Designing a minibinder for a yeast lipid transfer protein

The target is the phosphatidylglycerol/phosphatidylinositol transfer protein of Kluyveromyces lactis.

Target sequence: NKPIPGDSPLLQCDVDQSQSLDVTQVNLVPNPPQRGENLTIAAAGVLQTTIEEGAYIDIEVRLGYIKLISQTYDLCEQLEENDIDGLKCPIEEGVYELNKIVEIPSEVPPGKYSVIARAYNVDDEQITCLTGEVIFPAY

Starting binder sequence: MNITFKGLNGASFRRFFRQVERAFERMFERGELDDFIDEFERRERRRRGERPRGRSTRRERRRAVRRFARALAEWIYDAIFFVPFAFFAAN

Backbone model:
Amino acid sequence: NKPIPGDSPLLQCDVDQSQSLDVTQVNLVPNPPQRGENLTIAAAGVLQTTIEEGAYIDIEVRLGYIKLISQTYDLCEQLEENDIDGLKCPIEEGVYELNKIVEIPSEVPPGKYSVIARAYNVDDEQITCLTGEVIFPAY
Amino acid sequence: MNITFKGLNGASFRRFFRQVERAFERMFERGELDDFIDEFERRERRRRGERPRGRSTRRERRRAVRRFARALAEWIYDAIFFVPFAFFAAN
């Protein structure tokens, strides 16, 4: 795994493989994220190949040894279903930036949360592999 | 969160939420959430200026677990589908 530049717990995984999205920066404010507070996520990347209909993403989220989520999603259907800010496939190659504020609920149980996300284009070429861990302590 | 999502009521989010809910329900049945529920409820009462109370009923605690699962699912779902794509701040 390889740290992604910036102030975040995110790592690039599957670094031996060609990936069409180069995630060049991720900053979390605050880092580490805090329950019950806003979290600003600022990210940048360069997409080298158009993402087409049929692209998919494999997501696993764990709390300790417990799998909270283990699912494959059709990427373009998810973007369309959510219909936010006009993001839809095909996603043209280019330079992209993200700035988003999310609120972390106070209802998050303590423990080590981990994520691994692997996105693939319609031809099964890997778009990206991202993984990270965040610990929310006991009260 | 500055976002109003119709997708949070859609079928995909509902499947996402149910996975988290099932995991939290299993943790609850094993007692793995008891300390967290107790402390969360104690902190919420203190925040509101309310007096200490005994433990809520098992039915009330199960409802709380479902609320926890929904809150977590909403946050994670939103975060997952926007972090890999730098769309909101186009150059």

All structures and binding changes described here are predictions from a computational model rather than experimental observations.

1. What does Trp75Phe do in the binder's third helix? It is expected to leave affinity about the same, so the starting design remains the baseline. Tryptophan lies against the target's Ile104, Pro105, Val108 and Phe136. The smaller ring loses Val108 and Phe136 but picks up the target's Val102, which suggests that this nonpolar patch can be covered in more than one way.

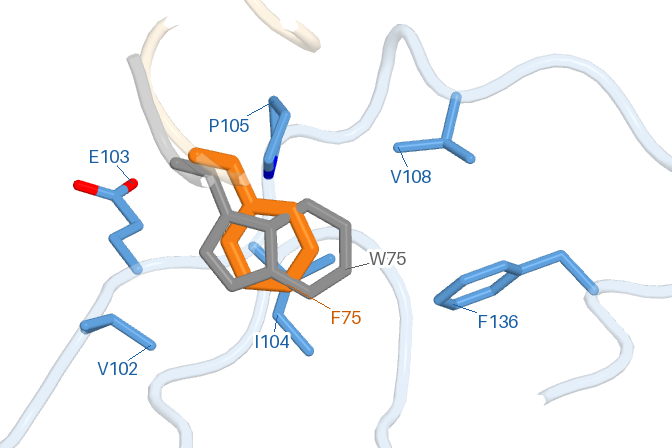
Trp75Phe, with the old side chain in gray, the new in orange, and target residues including Val102, Ile104, Pro105, Val108 and Phe136 in blue. Each close-up shows one of several predicted models, with close polar atoms joined by dashes; the text counts only contacts that most of the models share.

2. How about Leu33Trp + Phe36Thr + Phe68Trp + Leu72Phe, across helices 2 and 3? This design is expected to hurt binding. The binder's Phe36 spreads over the target loop from Glu107 to Pro110 and onto Tyr139, whereas small, polar threonine reaches only Pro110 and Tyr139. The larger rings at 33, 68 and 72 keep or extend their contacts. Lost loop coverage or crowding could be responsible, but no swap is isolated.

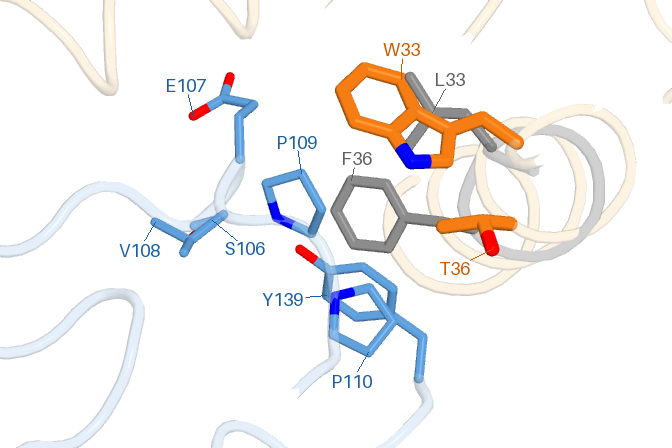
Phe36Thr and Leu33Trp beside target residues Ser106 to Pro110 and Tyr139.

3. What if arginines in helices 1 and 2 turn aromatic, as in Arg30Phe + Arg43Trp? The pair is expected to reduce affinity. Binder position 30 makes no lasting contact either way, while Trp43 keeps the target's Tyr139 and adds Ser106. Elsewhere, the binder's Gln19 loses a hydrogen bond to the backbone of target Ser70, but the contacts do not clearly explain the decline.

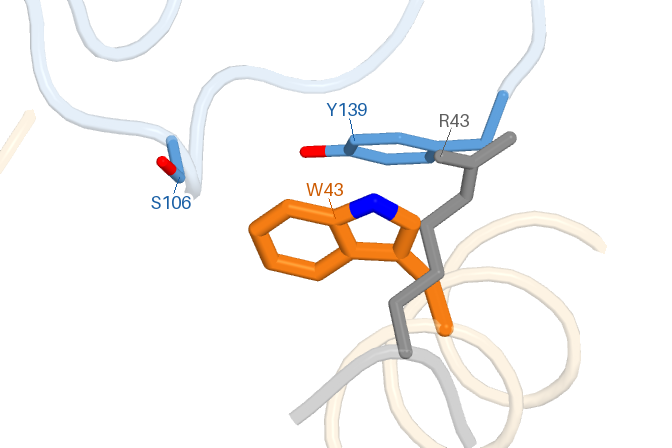
Arg43Trp with the target's Ser106 and Tyr139.

4. Where does Phe24Leu + Ala90Asn, in helix 1 and the tail, take us? It is expected to enhance affinity and becomes the baseline. Leucine stays on the target's Pro109 but gives up Leu68, and the binder's Asn90 grazes target Glu97 and Leu98, where alanine had no stable partner. These modest changes leave the gain unexplained, and neither swap can be credited alone.

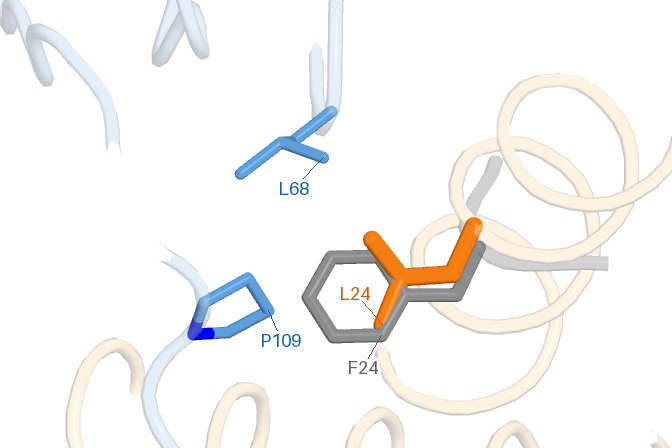
Phe24Leu with the target's Leu68 and Pro109.

5. What follows from Ala23Trp + Phe68Asn + Leu72Trp + Phe87His, in helices 1 and 3? The set is expected to hurt binding severely. The binder cannot be placed reliably, so its new contacts are unknown. In the baseline, its Phe87 covers target strand residues Ala43 to Gly45 and Tyr96 to Leu98, and its Leu72 meets target Val108 and Tyr113. Polarity at 87 or bulk at 72 may suit those surfaces poorly, though any of the swaps could contribute.

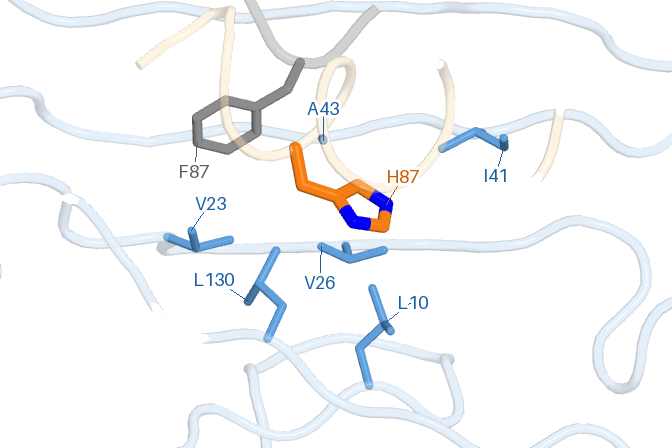
Phe87His, with the old binder overlaid on the new pose, near target Leu10, Val26, Ile41 and Ala43.

6. How does Phe82Tyr + Phe87Val fare, toward the end of helix 3? It is expected to reduce affinity. Tyrosine gains a hydrogen bond to the target's Asn82 but leaves Ile84. Valine holds the target's Tyr96 to Leu98 but no longer reaches Ala43 to Gly45. The new polar bond probably does not repay the lost packing.

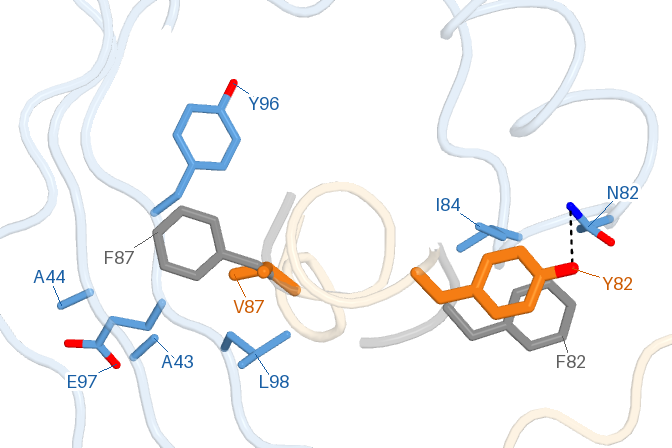
Phe87Val and Phe82Tyr with target Ala43, Ala44, Asn82, Ile84 and Tyr96 to Leu98.

7. What would you expect of Gly7Ser + Ala71Tyr + Leu72Val + Val83Tyr, in the opening loop and helix 3? Together they are expected to reduce affinity sharply. The binder shifts, and position 83 trades the target's Lys100 for Leu10, Val26, Leu28 and Ile41. The shorter valine at 72 loses target Val108 and Tyr113 and only brushes Leu68. Making room for tyrosine may cost the fit elsewhere.

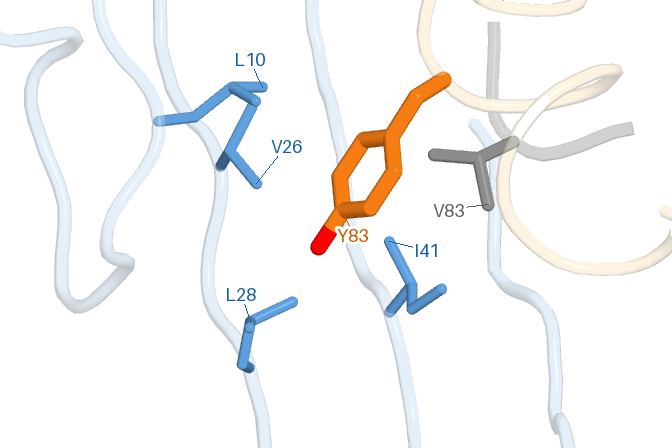
Val83Tyr, with the old binder overlaid on the new pose, among target Leu10, Val26, Leu28 and Ile41.

8. What does a negative charge in helix 3, Ala86Glu, bring? It is expected to help slightly, and the swap joins the baseline. Alanine only skims the target's Leu98 and Lys100. Glutamate is long enough to lie along that lysine and form a salt bridge with it, the likely source of the gain.

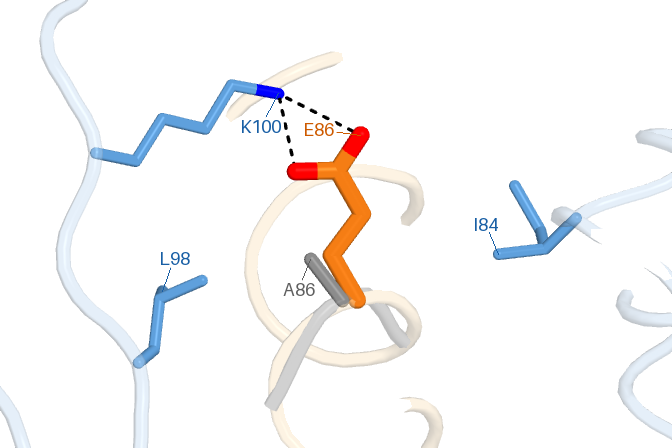
Ala86Glu with the target's Ile84, Leu98 and Lys100.

9. And what do negative charges nearby, Phe82Asp + Phe85Asp, bring? These are expected to hurt binding. Between them, the phenylalanines cover the target's Leu75, Gln78, Leu79, Asn82 and Ile84. With aspartates the binder moves, and these positions instead form backbone-mediated hydrogen bonds along target Asn99 to Ile101. Short, charged side chains seem a poor match for the greasy patch they leave behind.

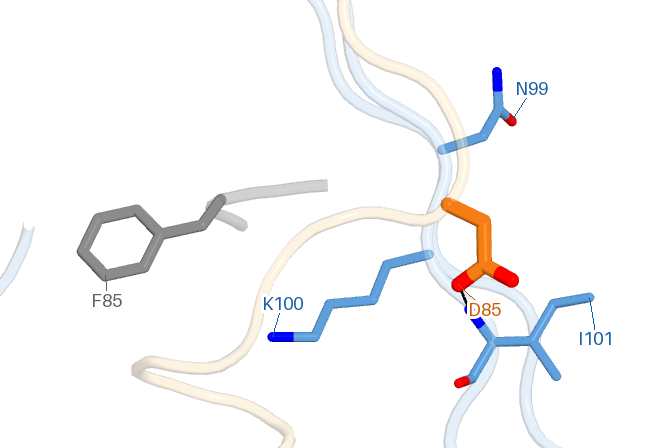
Phe85Asp, with the old binder overlaid on the new pose, beside target Asn99, Lys100 and Ile101.

10. What happens with Ile3Tyr, in the opening loop? Little change in affinity is expected, and the baseline stands. Isoleucine has no settled contact in the baseline, while tyrosine hydrogen bonds to the target's Lys100. A bond from a potentially mobile loop may be worth little more than the bonds to water it replaces.

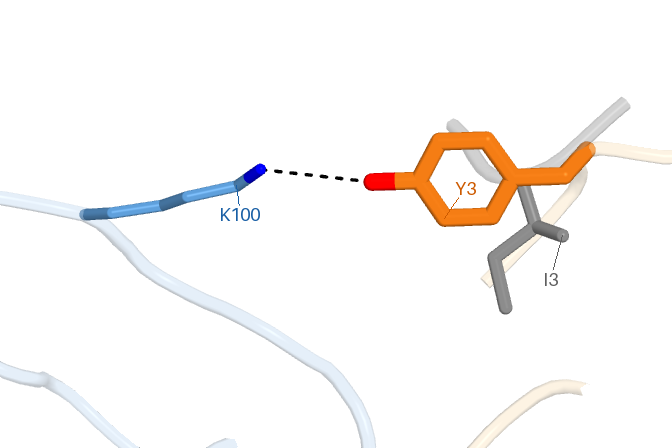
Ile3Tyr with the target's Lys100.

11. How does the design respond to Leu72Ala, within helix 3? The swap is expected to reduce affinity. Leucine rests against the target's Val108 and Tyr113, whereas alanine loses Tyr113 and scarcely reaches Val108 and Pro109. Because this swap comes alone, the loss traces to position 72, plausibly through nonpolar space left unfilled.

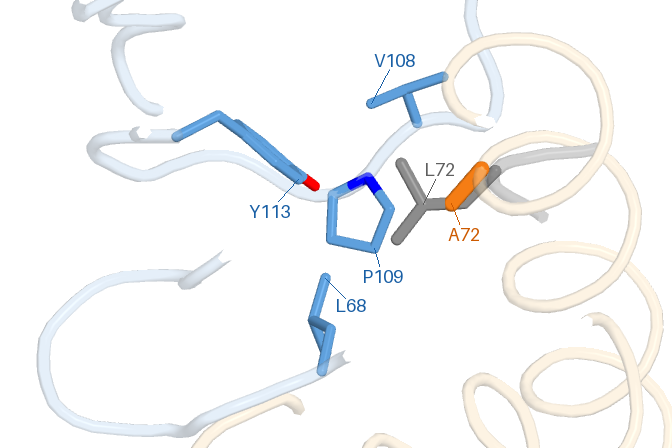
Leu72Ala with the target's Leu68, Val108, Pro109 and Tyr113.

12. What about Phe16Met + Glu32Met + Phe68Ile + Trp75Phe, spread over all three helices? Predicted affinity holds about level, so none is kept. Met16 retains the target's Ile69 without Leu68, and Met32 grazes target Ile66 instead of Tyr65. Ile68 adds target Pro109 to Glu107, while Phe75 keeps target Ile104 and Pro105. A salt bridge from binder Arg67 to target Glu107 disappears as one forms from binder Lys6 to target Asp83, so gains and losses may cancel.

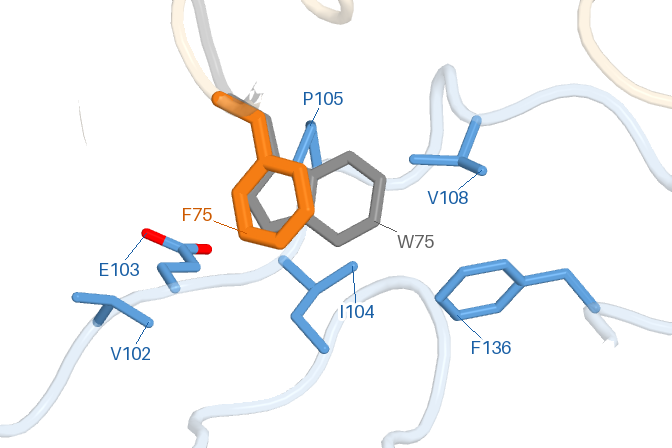
Trp75Phe beside target Val102 to Pro105, Val108 and Phe136.

13. What comes of Thr4Ile + Ala11Pro + Ile76Leu + Phe85Met, in the opening loop and helices 1 and 3? They are expected to enhance affinity slightly and form the new baseline. Binder position 4 still has no regular partner, proline replaces a backbone hydrogen bond to target Glu81 with packing, and leucine stays on target Val61. Methionine keeps the target's Leu79 and Ile84, exchanging Leu75 and Gln78 for Asn82. Its flexible, nonpolar chain may suit that patch, but the credit belongs to the set.

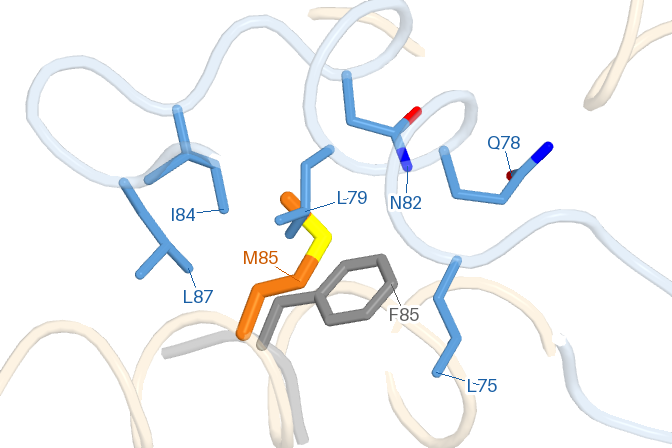
Phe85Met with the target's Leu75, Gln78, Leu79, Asn82, Ile84 and Leu87.

14. Where does Gln19Lys + Trp75Leu, in helices 1 and 3, leave us? It is expected neither to help nor to hurt appreciably, and the baseline is unchanged. Lysine keeps the target's Ile69 and adds a hydrogen bond to Gln71. Leucine, like phenylalanine before it, holds target Ile104 and Pro105 while releasing Val108 and Phe136, suggesting that tryptophan's full reach is dispensable.

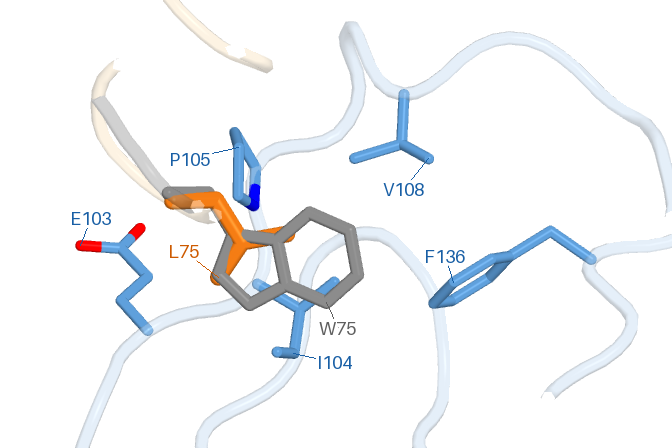
Trp75Leu beside target Glu103 to Pro105, Val108 and Phe136.

15. What does Met1Gln do at the binder's amino terminus? Affinity is expected to stay much the same, so methionine remains. It has no persistent contact, and glutamine merely brushes the target's Glu103, probably too lightly to matter.

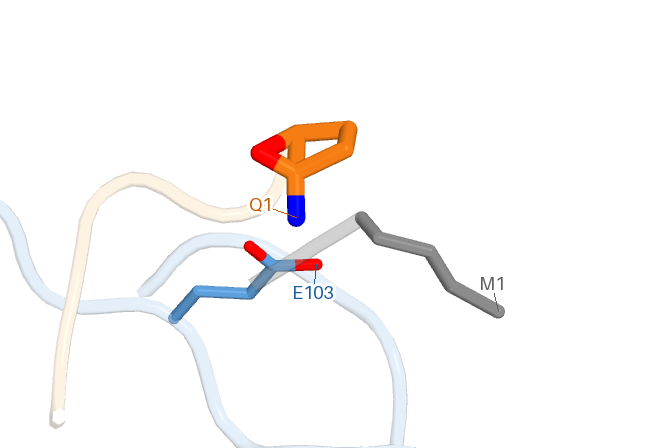
Met1Gln with the target's Glu103.

16. How does Leu72Ile + Asp78Gln turn out in helix 3? The pair is expected to hurt binding greatly. Isoleucine keeps the target's Val108 but trades Tyr113 for Pro109. Neutral glutamine rests on target Val102 and gives up aspartate's salt bridge to Lys100, and the bridge from binder Arg67 to target Glu107 also goes. Both the altered branching and the lost charge may matter, but their shares cannot be separated.

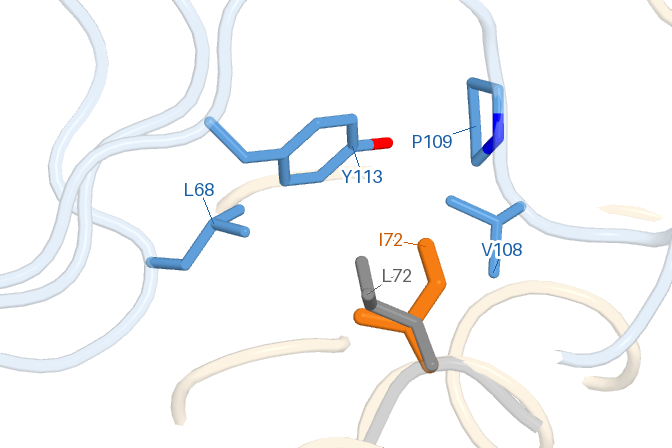
Leu72Ile with the target's Leu68, Val108, Pro109 and Tyr113.

The best overall is design 13, which carries Thr4Ile + Ala11Pro + Phe24Leu + Ile76Leu + Phe85Met + Ala86Glu + Ala90Asn. These swaps together are expected to enhance affinity greatly over the start, and the interface is modelled with confidence.

Final binder sequence: MNIIFKGLNGPSFRRFFRQVERALERMFERGELDDFIDEFERRERRRRGERPRGRSTRRERRRAVRRFARALAEWLYDAIFFVPMEFFANN

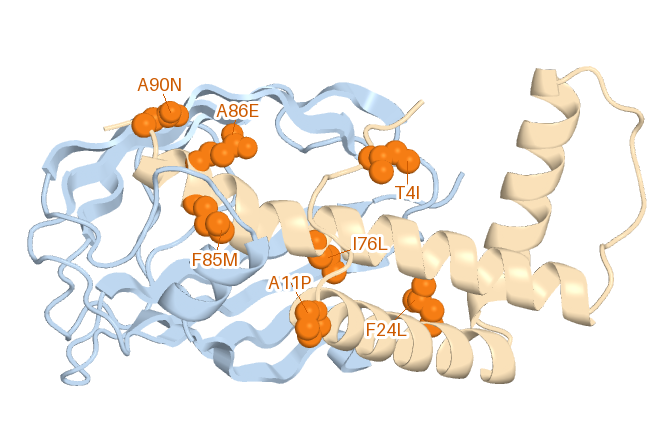
The final complex, with the target in pale blue, the binder in pale orange and side chains that differ from the start as orange spheres.

So what does this target want from a binder? The predictions favor a broad nonpolar face on helix 3. Leucine is preferred at 72, against the target's Val108 and Tyr113: every design that replaces it fares worse, although only alanine is tested alone. Evidence from combined swaps also favors phenylalanine at 36 over the target's Glu107 to Pro110 loop, phenylalanine at 87 across its strands, and nonpolar side chains near its Ile84, namely phenylalanine at 82 and methionine or phenylalanine at 85. Negative charge is favored where it meets the target's Lys100, at binder position 86 and probably 78.

Position 75 appears to accept several sizeable nonpolar side chains, and the swaps at 1 and 3 change little. The predictions argue against aspartates at 82 and 85, smaller or more polar residues at 36 and 87, and adding aromatic bulk on the assumption that more contact means tighter binding.